Engineer: What surface of the target does this antibody Fv cover?

Analyst: It covers a patch of strands, loops and helices on a DUF7448 domain-containing protein, where an exposed tryptophan lies among hydrophobic, polar and charged neighbours. Every structure here, and every rise, fall or lack of change in binding, is a computational estimate rather than a measurement.

Engineer: These are the sequences, numbered sequentially along each chain rather than by an antibody scheme.

Target: MVVEMADIKEILGKTIWSIDGLESGSEEFTFRFSDGCSIKFLHYQDCCEDVYVNDVCGYALDLVGFPLLVAREADGQQDPVDADSYTWTFYEFATNKGSVTVRWLGISNGYYSEAVDYNFSSASEVAA

Starting design: VH: EVQLVESGGVLVKPGGSLKLSCAASGFTIDDYVMSWVRQTPEKRLEWVATIFPGSGPTYYTDDVKGRFTVSRDNARNNLFLQMSHLRSEDTGIYYCSRYSDSYTMDFWGRGTTLTVSS VL: DIQMTQSPTSLSVSVGETVTITCRISENKIGPFAWYQQKEGKSPQLLVYAADYLADGVPSRFSGSGSGTQYSLKINSLQSEDFGNYYCQHDYFDSSTFGGGTKVEIK

Computed backbone of the complex, before any changes:
């Protein structure tokens, strides 16, 4: 059974241990928390759309080892894109050490989702 | 005050088995991520194993997978490292360590020495 | 597998000199990064956490820096009690890697 998407606010107060894939050009990235849980940001592909991290502002290391104080979809500058259809999606994450803004770009012909998805995985036991 | 005291290190022949213990005081062991780190005779530090609180996962360096098992006894506030199929390259000083809230090892025990030699 | 290169492997320096030790990680994986000091006959002790925060009681002549794949520890105006071994560590929840160590000894 696929775990349903959690509200991004559910990660507030969690402490990130490690981050995978948070860089320009990535099609997914993952926060791994100290309790063994994780959240992956991605796009569930329909067909022919492209959805990816366009840029990251701030230092991702500033998110590690401190409780998250901010975790939200944010408003940001809507740069024009030469495509039939496009969507910019912004996330802001912050700890007491610093903040990071992630800007996703989705492009398509207008018939496919350009949204960013995420799934929350609970801690899993490692089979012996 | 936080203290970690390792014990159980001895001379063991290759292929042998041994269980190391780490007695924790000044904190509840099940509230923290705990690790075993060994120091080789050449003074290199090598991470061995990590155990997460509660029913959380355990992780091992590749060299020891299938041979070592980390565990804890919460009632006695002890951490263990069960070792089998010991090799000469397992020789070293074994430390238990505690991860801080910022996930670096802020407390280390005094170490216990394991020698694997025929 | 993350590999880490710590350099130099040893330093022979005088009191008052400035020392820089570097660690390079083979992959740009984001996780806790720390520096440890180990004096002869003692256990390692945390010196720097989160790449650039000093642990409690660590003198301000120590500083850490870096992000991504490159990290440094700097000792300004080295003191006699600073001689010993230094290790960097990169942690990635399911694995941890230490640098090969740097021996800092009196010239």
């Amino acid at each position: 059974m696929v775990v349903e998407m959690a509200d991004i606010k559910e990660i507030l107060g969690k402490t990130i241990w490690s981050i995978d894939g948070l860089e320009s050009g990535s099609e997914e990235f993952t926060f791994r928390f100290s309790d063994g849980c994780s959240i992956k940001f991605l796009h569930y592909q329909d067909c022919c759309e492209d959805v990816y991290v366009n840029d990251v502002c701030g230092y991702a290391l500033d998110l590690v080892g401190f409780p998250l104080l901010v975790a939200r979809e944010a408003d940001g500058q809507q740069d024009p894109v030469d495509a039939d259809s496009y969507t910019w999606t912004f996330y802001e994450f912050a700890t007491n050490k610093g903040s990071v803004t992630v800007r996703w770009l989705g492009i398509s012909n207008g018939y496919y989702s350009e949204a960013v998805d995420y799934n929350f995985s609970s801690a899993s036991e490692v089979a012996a | 005050e936080v203290q970690l005291v390792e014990s159980g290190g001895v001379l063991v022949k290759p292929g042998g088995s041994l269980k190391l213990s780490c007695a924790a005081s000044g904190f509840t062991i099940d509230d923290y991520v705990m690790s075993w780190v060994r120091q080789t005779p050449e003074k290199r530090l090598e991470w061995v194993a990590t155990i997460f609180p509660g029913s959380g996962p355990t992780y091992y360096t590749d060299d020891v997978k299938g041979r070592f098992t980390v565990s804890r006894d919460n009632a006695r506030n002890n951490l263990f490292l069960q070792m089998s199929h010991l090799r000469s390259e397992d020789t070293g000083i074994y430390y238990c360590s505690r991860y801080s809230d910022s996930y670096t090892m802020d407390f280390w025990g005094r170490g216990t020495t394991l020698t694997v030699s025929s | 597998d993350i590999q880490m290169t710590q350099s130099p492997t040893s330093l022979s320096v005088s009191v008052g000199e400035t020392v820089t030790i570097t660690c390079r990680i083979s992959e740009n994986k984001i996780g806790p990064f720390a520096w440890y000091q180990q004096k002869e006959g003692k256990s390692p002790q945390l010196l720097v956490y989160a790449a650039d925060y000093l642990a409690d009681g660590v003198p301000s002549r120590f500083s850490g820096s870096g992000s991504g794949t490159q990290y440094s520890l700097k000792i300004n105006s080295l003191q006699s009690e600073d001689f010993g071994n230094y290790y960097c560590q990169h942690d990635y929840f399911d694995s941890s890697t230490f640098g090969g160590g740097t021996k800092v000894e009196i010239k």

Where do they meet?

Analyst: Heavy Val33, Phe52, Tyr99 and Tyr103 and light Pro32, Asp91 and Phe93 surround target Trp17. Light CDR-L1 also reaches target Ile19, Ala60 and Leu61, while CDR-L2 covers target Phe66 and Lys97. This design is our first reference, and each candidate is built on and compared with the reference of the moment.

Engineer: Is it true that light p.Ile30Phe would leave binding unaffected?

Analyst: No, predicted binding drops sharply. In CDR-L1, light Ile30 shares a backbone hydrogen bond with target Ile19 and nestles against Ile19, Ala60 and Leu61. With phenylalanine, no reliable bound arrangement emerges. The ring is hydrophobic too, but may be too bulky or the wrong shape for this patch.

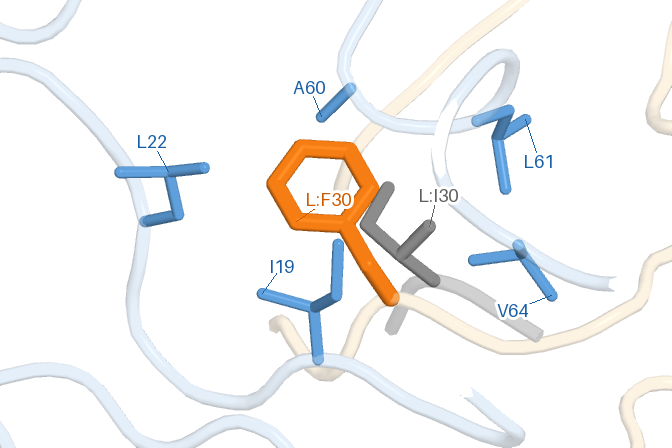
Light p.Ile30Phe, with the old side chain in gray, the new one in orange, and target Ile19, Leu22, Ala60, Leu61 and Val64 in blue. Only one of the repeated predictions is pictured each time, with dashes for its possible hydrogen bonds; the description keeps to bonds found in a majority of the models.

Engineer: Is binding lost with light p.Gly31Leu + p.Tyr53Phe?

Analyst: Yes, modelled binding declines steeply. Light Gly31 in CDR-L1 only grazes target Trp17, Ser18, Leu61 and Val64, while light Tyr53 in CDR-L2 rests on target Phe66 and Lys97. The candidate cannot be placed with confidence. Leucine may crowd the interface, or the tyrosine hydroxyl may matter, but this pair cannot separate those possibilities.

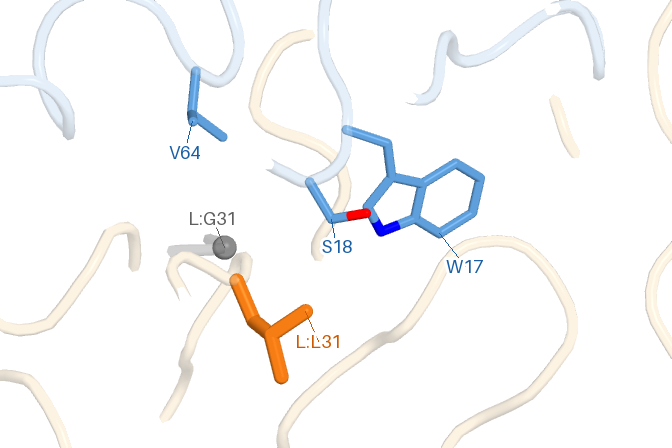
Light p.Gly31Leu beside target Trp17, Ser18 and Val64.

Engineer: How does binding shift, if at all, with light p.Tyr92Leu?

Analyst: It shifts upward in the prediction, and this candidate becomes the reference. In CDR-L3, the tyrosine lies against target Ser18 and hydrogen bonds to target Asp20, whereas leucine only brushes target Trp17 and Ser18. Light Lys29 now forms a salt bridge with that aspartate, and light Phe93 reaches target Ser34. Meanwhile heavy Phe52 leaves target Ser34, and light Ala50 and Tyr53 lose their packing against target Phe66. Removing the ring may free the aspartate for a charged partner.

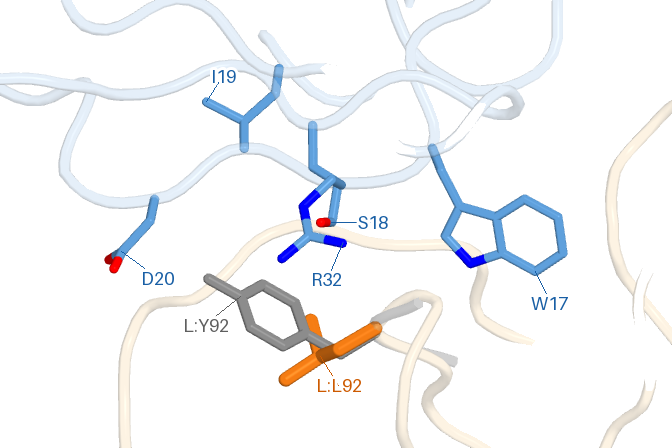
Light p.Tyr92Leu with target Trp17, Ser18, Ile19, Asp20 and Arg32.

Engineer: After light p.Asp91Tyr + p.Leu92Ile, how well does the antibody bind?

Analyst: Far less well, by prediction. In the reference, light Asp91 both touches and hydrogen bonds to target Trp17, with light Leu92 making only faint contact beside it. The edited CDR-L3 yields no trustworthy complex. A large ring next to a beta-branched residue could distort the loop, though neither edit can be blamed alone.

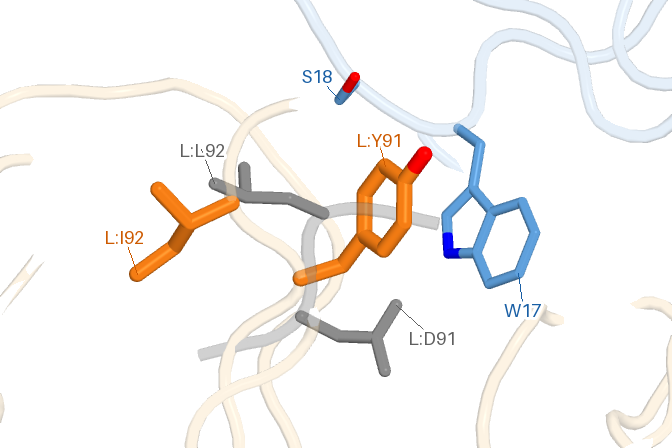
Light p.Asp91Tyr + p.Leu92Ile near target Trp17 and Ser18.

Engineer: True or false: compared with the reference, light p.Phe93Met changes binding very little.

Analyst: True, as computed. The CDR-L3 phenylalanine contacts target Trp17, Arg32, Ser34 and Gly36, and methionine keeps only Trp17. That suggests covering the tryptophan is the main job here, which a flexible hydrophobic chain can also do. The reference keeps phenylalanine.

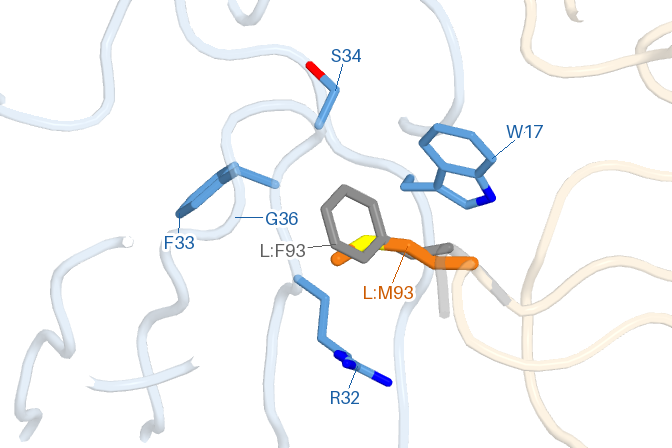
Light p.Phe93Met with target Trp17, Arg32, Phe33, Ser34 and Gly36.

Engineer: Is binding diminished in the light p.Lys29Gly candidate?

Analyst: Yes, it is predicted to be greatly diminished. Light Lys29 in CDR-L1 lies against target Asp20 and pairs with its charge. With glycine, the bound position becomes uncertain. The edit removes the charge and makes the backbone more flexible, and either could contribute.

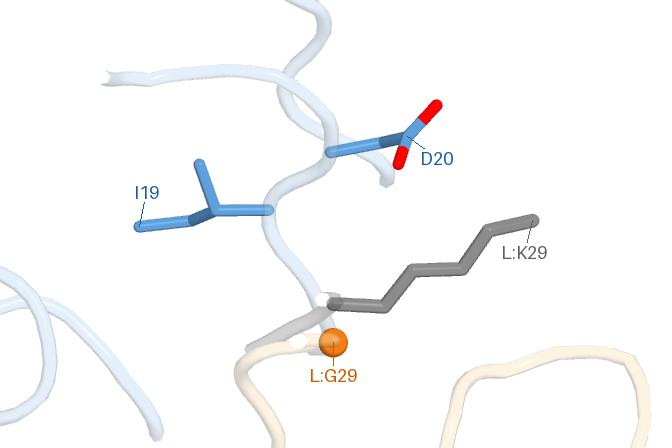
Light p.Lys29Gly beside target Ile19 and Asp20.

Engineer: Is it true that heavy p.Tyr103Val would leave binding unaffected?

Analyst: No, binding is expected to rise, and the edit joins light Leu92 in the reference. The CDR-H3 tyrosine contacts target Thr15, Trp17, Ser34 and Gly65, with a hydrogen bond to Ser34. Valine keeps just the packing against Trp17 and Ser34, but heavy Phe52 now settles onto target Ser34, Asp35 and Gly36. The smaller residue may let CDR-H2 sit closer. That apparently outweighs losing a hydrogen bond from light Asn28 to target Glu23, along with the packing of light Lys29 on target Asp20 and light Phe93 on target Ser34.

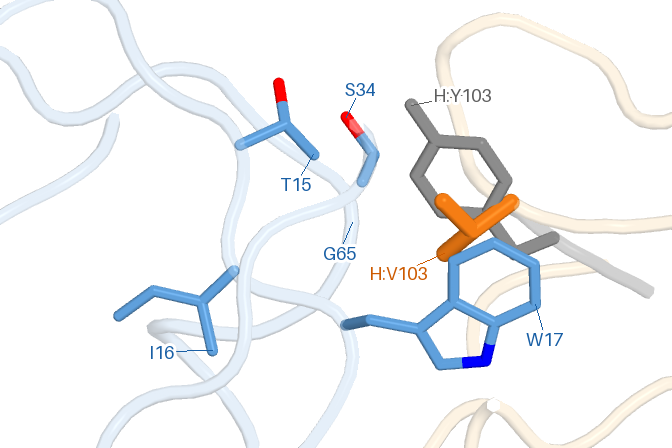
Heavy p.Tyr103Val with target Thr15, Ile16, Trp17, Ser34 and Gly65.

Engineer: Is binding lost with light p.Phe93His?

Analyst: No, predicted binding is preserved at about the same level. Histidine keeps the ring contacts with target Trp17 and Arg32 and adds a hydrogen bond to target Ser18. However, the hydrogen bonds from heavy Ser102 to target Gly65 and from light Asp91 to target Trp17 disappear, as does the packing of light Tyr49 on target Phe66. Gains and losses may cancel, and the reference stands.

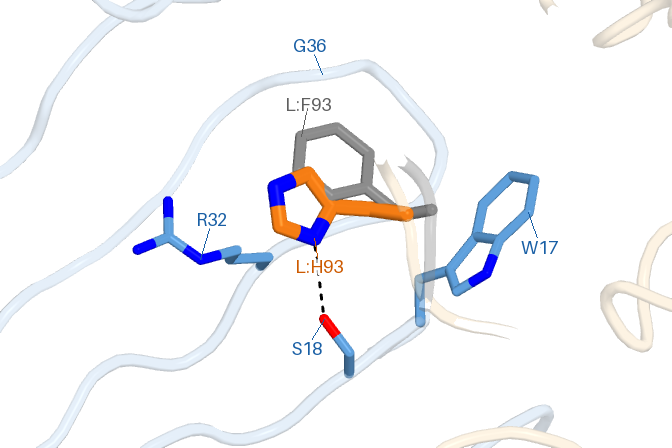
Light p.Phe93His with target Trp17, Ser18, Arg32 and Gly36.

Engineer: Can you tell me how binding shifts, if at all, with heavy p.Gly56Ala?

Analyst: It doesn't shift appreciably in the model. This CDR-H2 glycine just skims target Ala123, and alanine finds no consistent partner. The added methyl seems to have little to do at this edge of the site, so glycine stays.

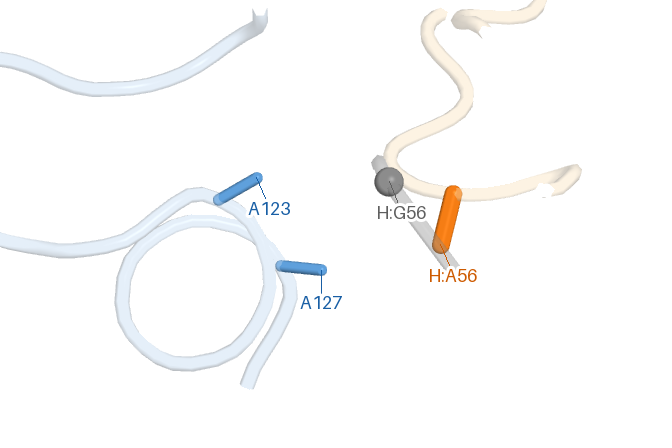
Heavy p.Gly56Ala near target Ala123 and Ala127.

Engineer: After light p.Gly31Ala, how well does the antibody bind?

Analyst: Better than before, according to the prediction, so this is the new reference. Like glycine, alanine only grazes target Trp17, Ser18, Leu61 and Val64. The differences lie elsewhere: heavy Pro57 gains contact with target Ala127, and the hydrogen bond between light Asp91 and target Trp17 gives way to one involving backbone. A methyl might steady CDR-L1 without crowding it, but the local contacts don't explain the gain.

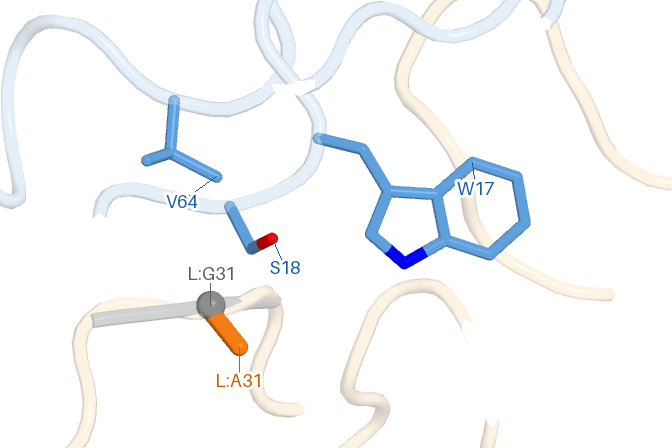
Light p.Gly31Ala beside target Trp17, Ser18 and Val64.

Engineer: True or false: light p.Ala31Leu changes binding very little.

Analyst: False; computed binding deteriorates, and alanine stays. Leucine presses on target Ser18, light Leu92 gains contacts with target Trp17 and Arg32, and light Asp94 forms a salt bridge with that arginine. Yet light Asp91 loses its packing on target Trp17, and heavy Pro57 leaves target Val126. The larger side chain probably displaces the interface at a cost that the new contacts don't repay.

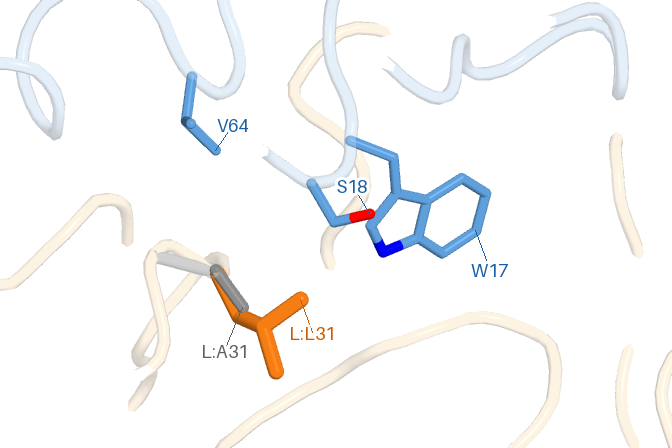
Light p.Ala31Leu beside target Trp17, Ser18 and Val64.

Engineer: Is binding diminished with light p.Ala50Pro?

Analyst: No, it is predicted to hold about steady. In CDR-L2, alanine rests on target Phe66 and has a backbone hydrogen bond with target Lys97. Proline makes only glancing contact with target Val64 and Phe66, so alanine's interactions appear dispensable. With no gain, the edit is not carried forward.

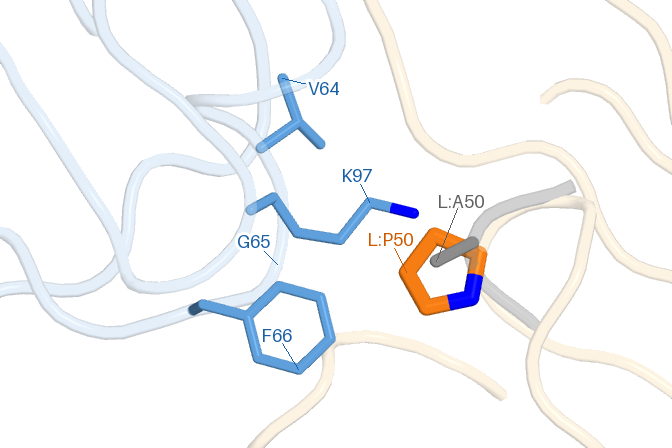
Light p.Ala50Pro with target Val64, Gly65, Phe66 and Lys97.

Engineer: Is it true that heavy p.Ser55Asp would leave binding unaffected?

Analyst: Yes, modelled binding is essentially unaffected. The CDR-H2 serine brushes target Ala123, Ser124 and Ala127. Aspartate sits more firmly against Ser124 but forms no salt bridge on this helix, which may be why its charge adds nothing. Serine remains.

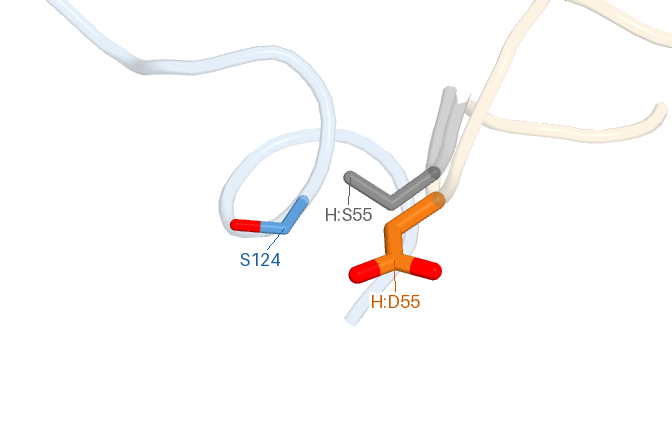
Heavy p.Ser55Asp next to target Ser124.

Engineer: Is binding lost with heavy p.Tyr99Asn?

Analyst: Yes, predicted binding declines severely. The CDR-H3 tyrosine lies against target Trp17, which the short, polar asparagine hardly reaches. The tryptophan's broad ring seems to need a substantial packing partner here.

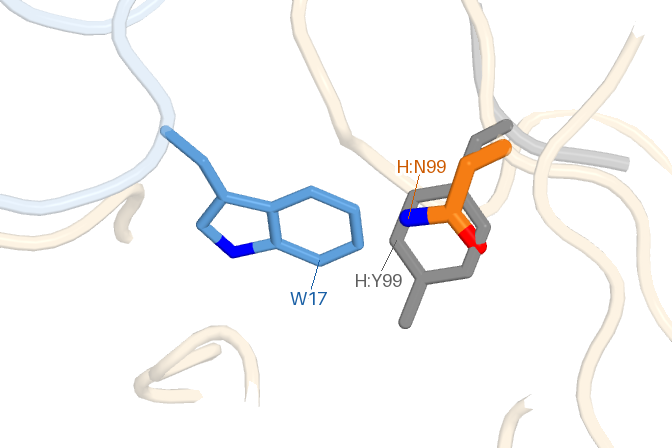
Heavy p.Tyr99Asn next to target Trp17.

Engineer: Which way does binding shift, if at all, with light p.Asp91Asn?

Analyst: It shifts downward in the calculation. Both residues pack against target Trp17 and make a backbone hydrogen bond with it, though heavy Pro57 loses contact with target Val126. The negative charge may help organise the binder's loops, but the unchanged local contacts offer no explanation. Aspartate stays.

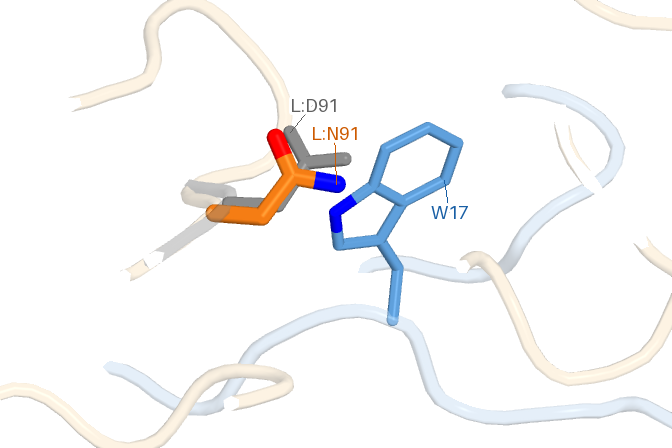
Light p.Asp91Asn next to target Trp17.

Engineer: After light p.Tyr49Phe, how well does the antibody bind?

Analyst: It is expected to bind about as well as before. This framework tyrosine only skirts target Phe66, and phenylalanine has no lasting target contact. The hydroxyl appears to contribute little, and the reference is unchanged.

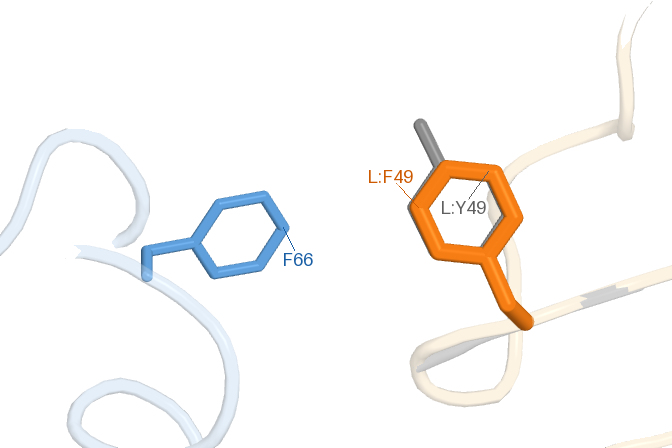
Light p.Tyr49Phe near target Phe66.

Engineer: True or false: heavy p.Ser102His + light p.Leu92Gly changes binding very little.

Analyst: False; predicted binding improves, and both edits enter the reference. In CDR-H3, histidine keeps serine's hydrogen bond to the backbone of target Gly65 and adds packing against target Phe66. In CDR-L3, glycine replaces leucine's faint touch on target Trp17 with a backbone hydrogen bond. Either the added ring or the more pliable loop could help, and their shares cannot be separated.

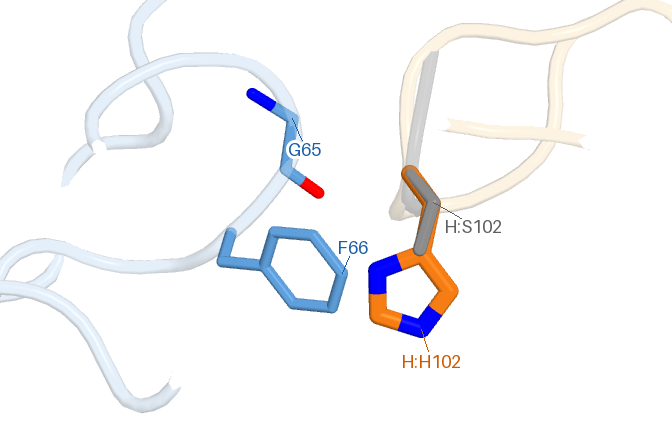
Heavy p.Ser102His with target Gly65 and Phe66.

Engineer: Which design is best overall?

Analyst: That last candidate. Relative to the start, it carries heavy p.Ser102His + p.Tyr103Val and light p.Gly31Ala + p.Tyr92Gly. Its interface is confidently modelled, and its predicted binding is far better than the starting design's.

Final design: VH: EVQLVESGGVLVKPGGSLKLSCAASGFTIDDYVMSWVRQTPEKRLEWVATIFPGSGPTYYTDDVKGRFTVSRDNARNNLFLQMSHLRSEDTGIYYCSRYSDHVTMDFWGRGTTLTVSS VL: DIQMTQSPTSLSVSVGETVTITCRISENKIAPFAWYQQKEGKSPQLLVYAADYLADGVPSRFSGSGSGTQYSLKINSLQSEDFGNYYCQHDGFDSSTFGGGTKVEIK

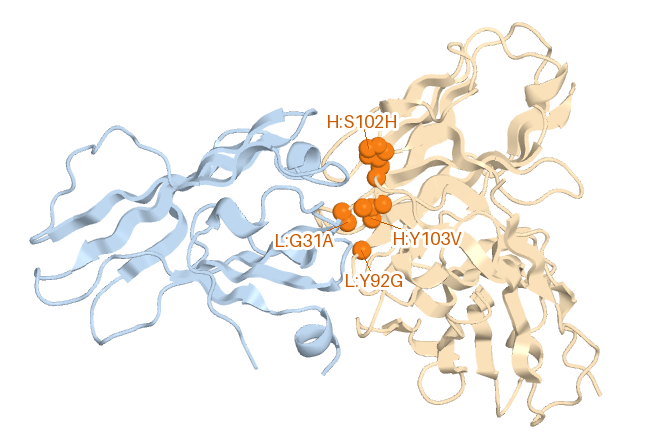
The whole final complex, with the target in pale blue, the binder in pale orange, and side chains that differ from the start as orange spheres.

Engineer: What does this target want from a binder?

Analyst: The predictions favor a close enclosure of target Trp17, built from heavy Val33, Phe52, Tyr99 and Val103 and light Pro32 and Phe93, with backbone hydrogen bonds at light Asp91 and Gly92. They prefer a large ring to a short amide at heavy 99 and aspartate to asparagine at light 91, while light 93 also accepts methionine or histidine. Around that centre, they favor a branched aliphatic residue at light 30 against target Ile19, Ala60 and Leu61, and lysine at light 29 facing target Asp20. The best design also pairs light Asp52 with target Lys97 and sets heavy His102 against target Gly65 and Phe66, though neither contribution is isolated.

Smaller residues than tyrosine are favored at heavy 103 and light 92, apparently because they let neighbours engage, and alanine beats both glycine and leucine at light 31. The edits at heavy 55 and 56 and light 49 and 50 make little difference. The predictions argue against adding much bulk at light 30 or 31, removing the lysine at light 29, or giving up the packing of heavy Tyr99 against target Trp17.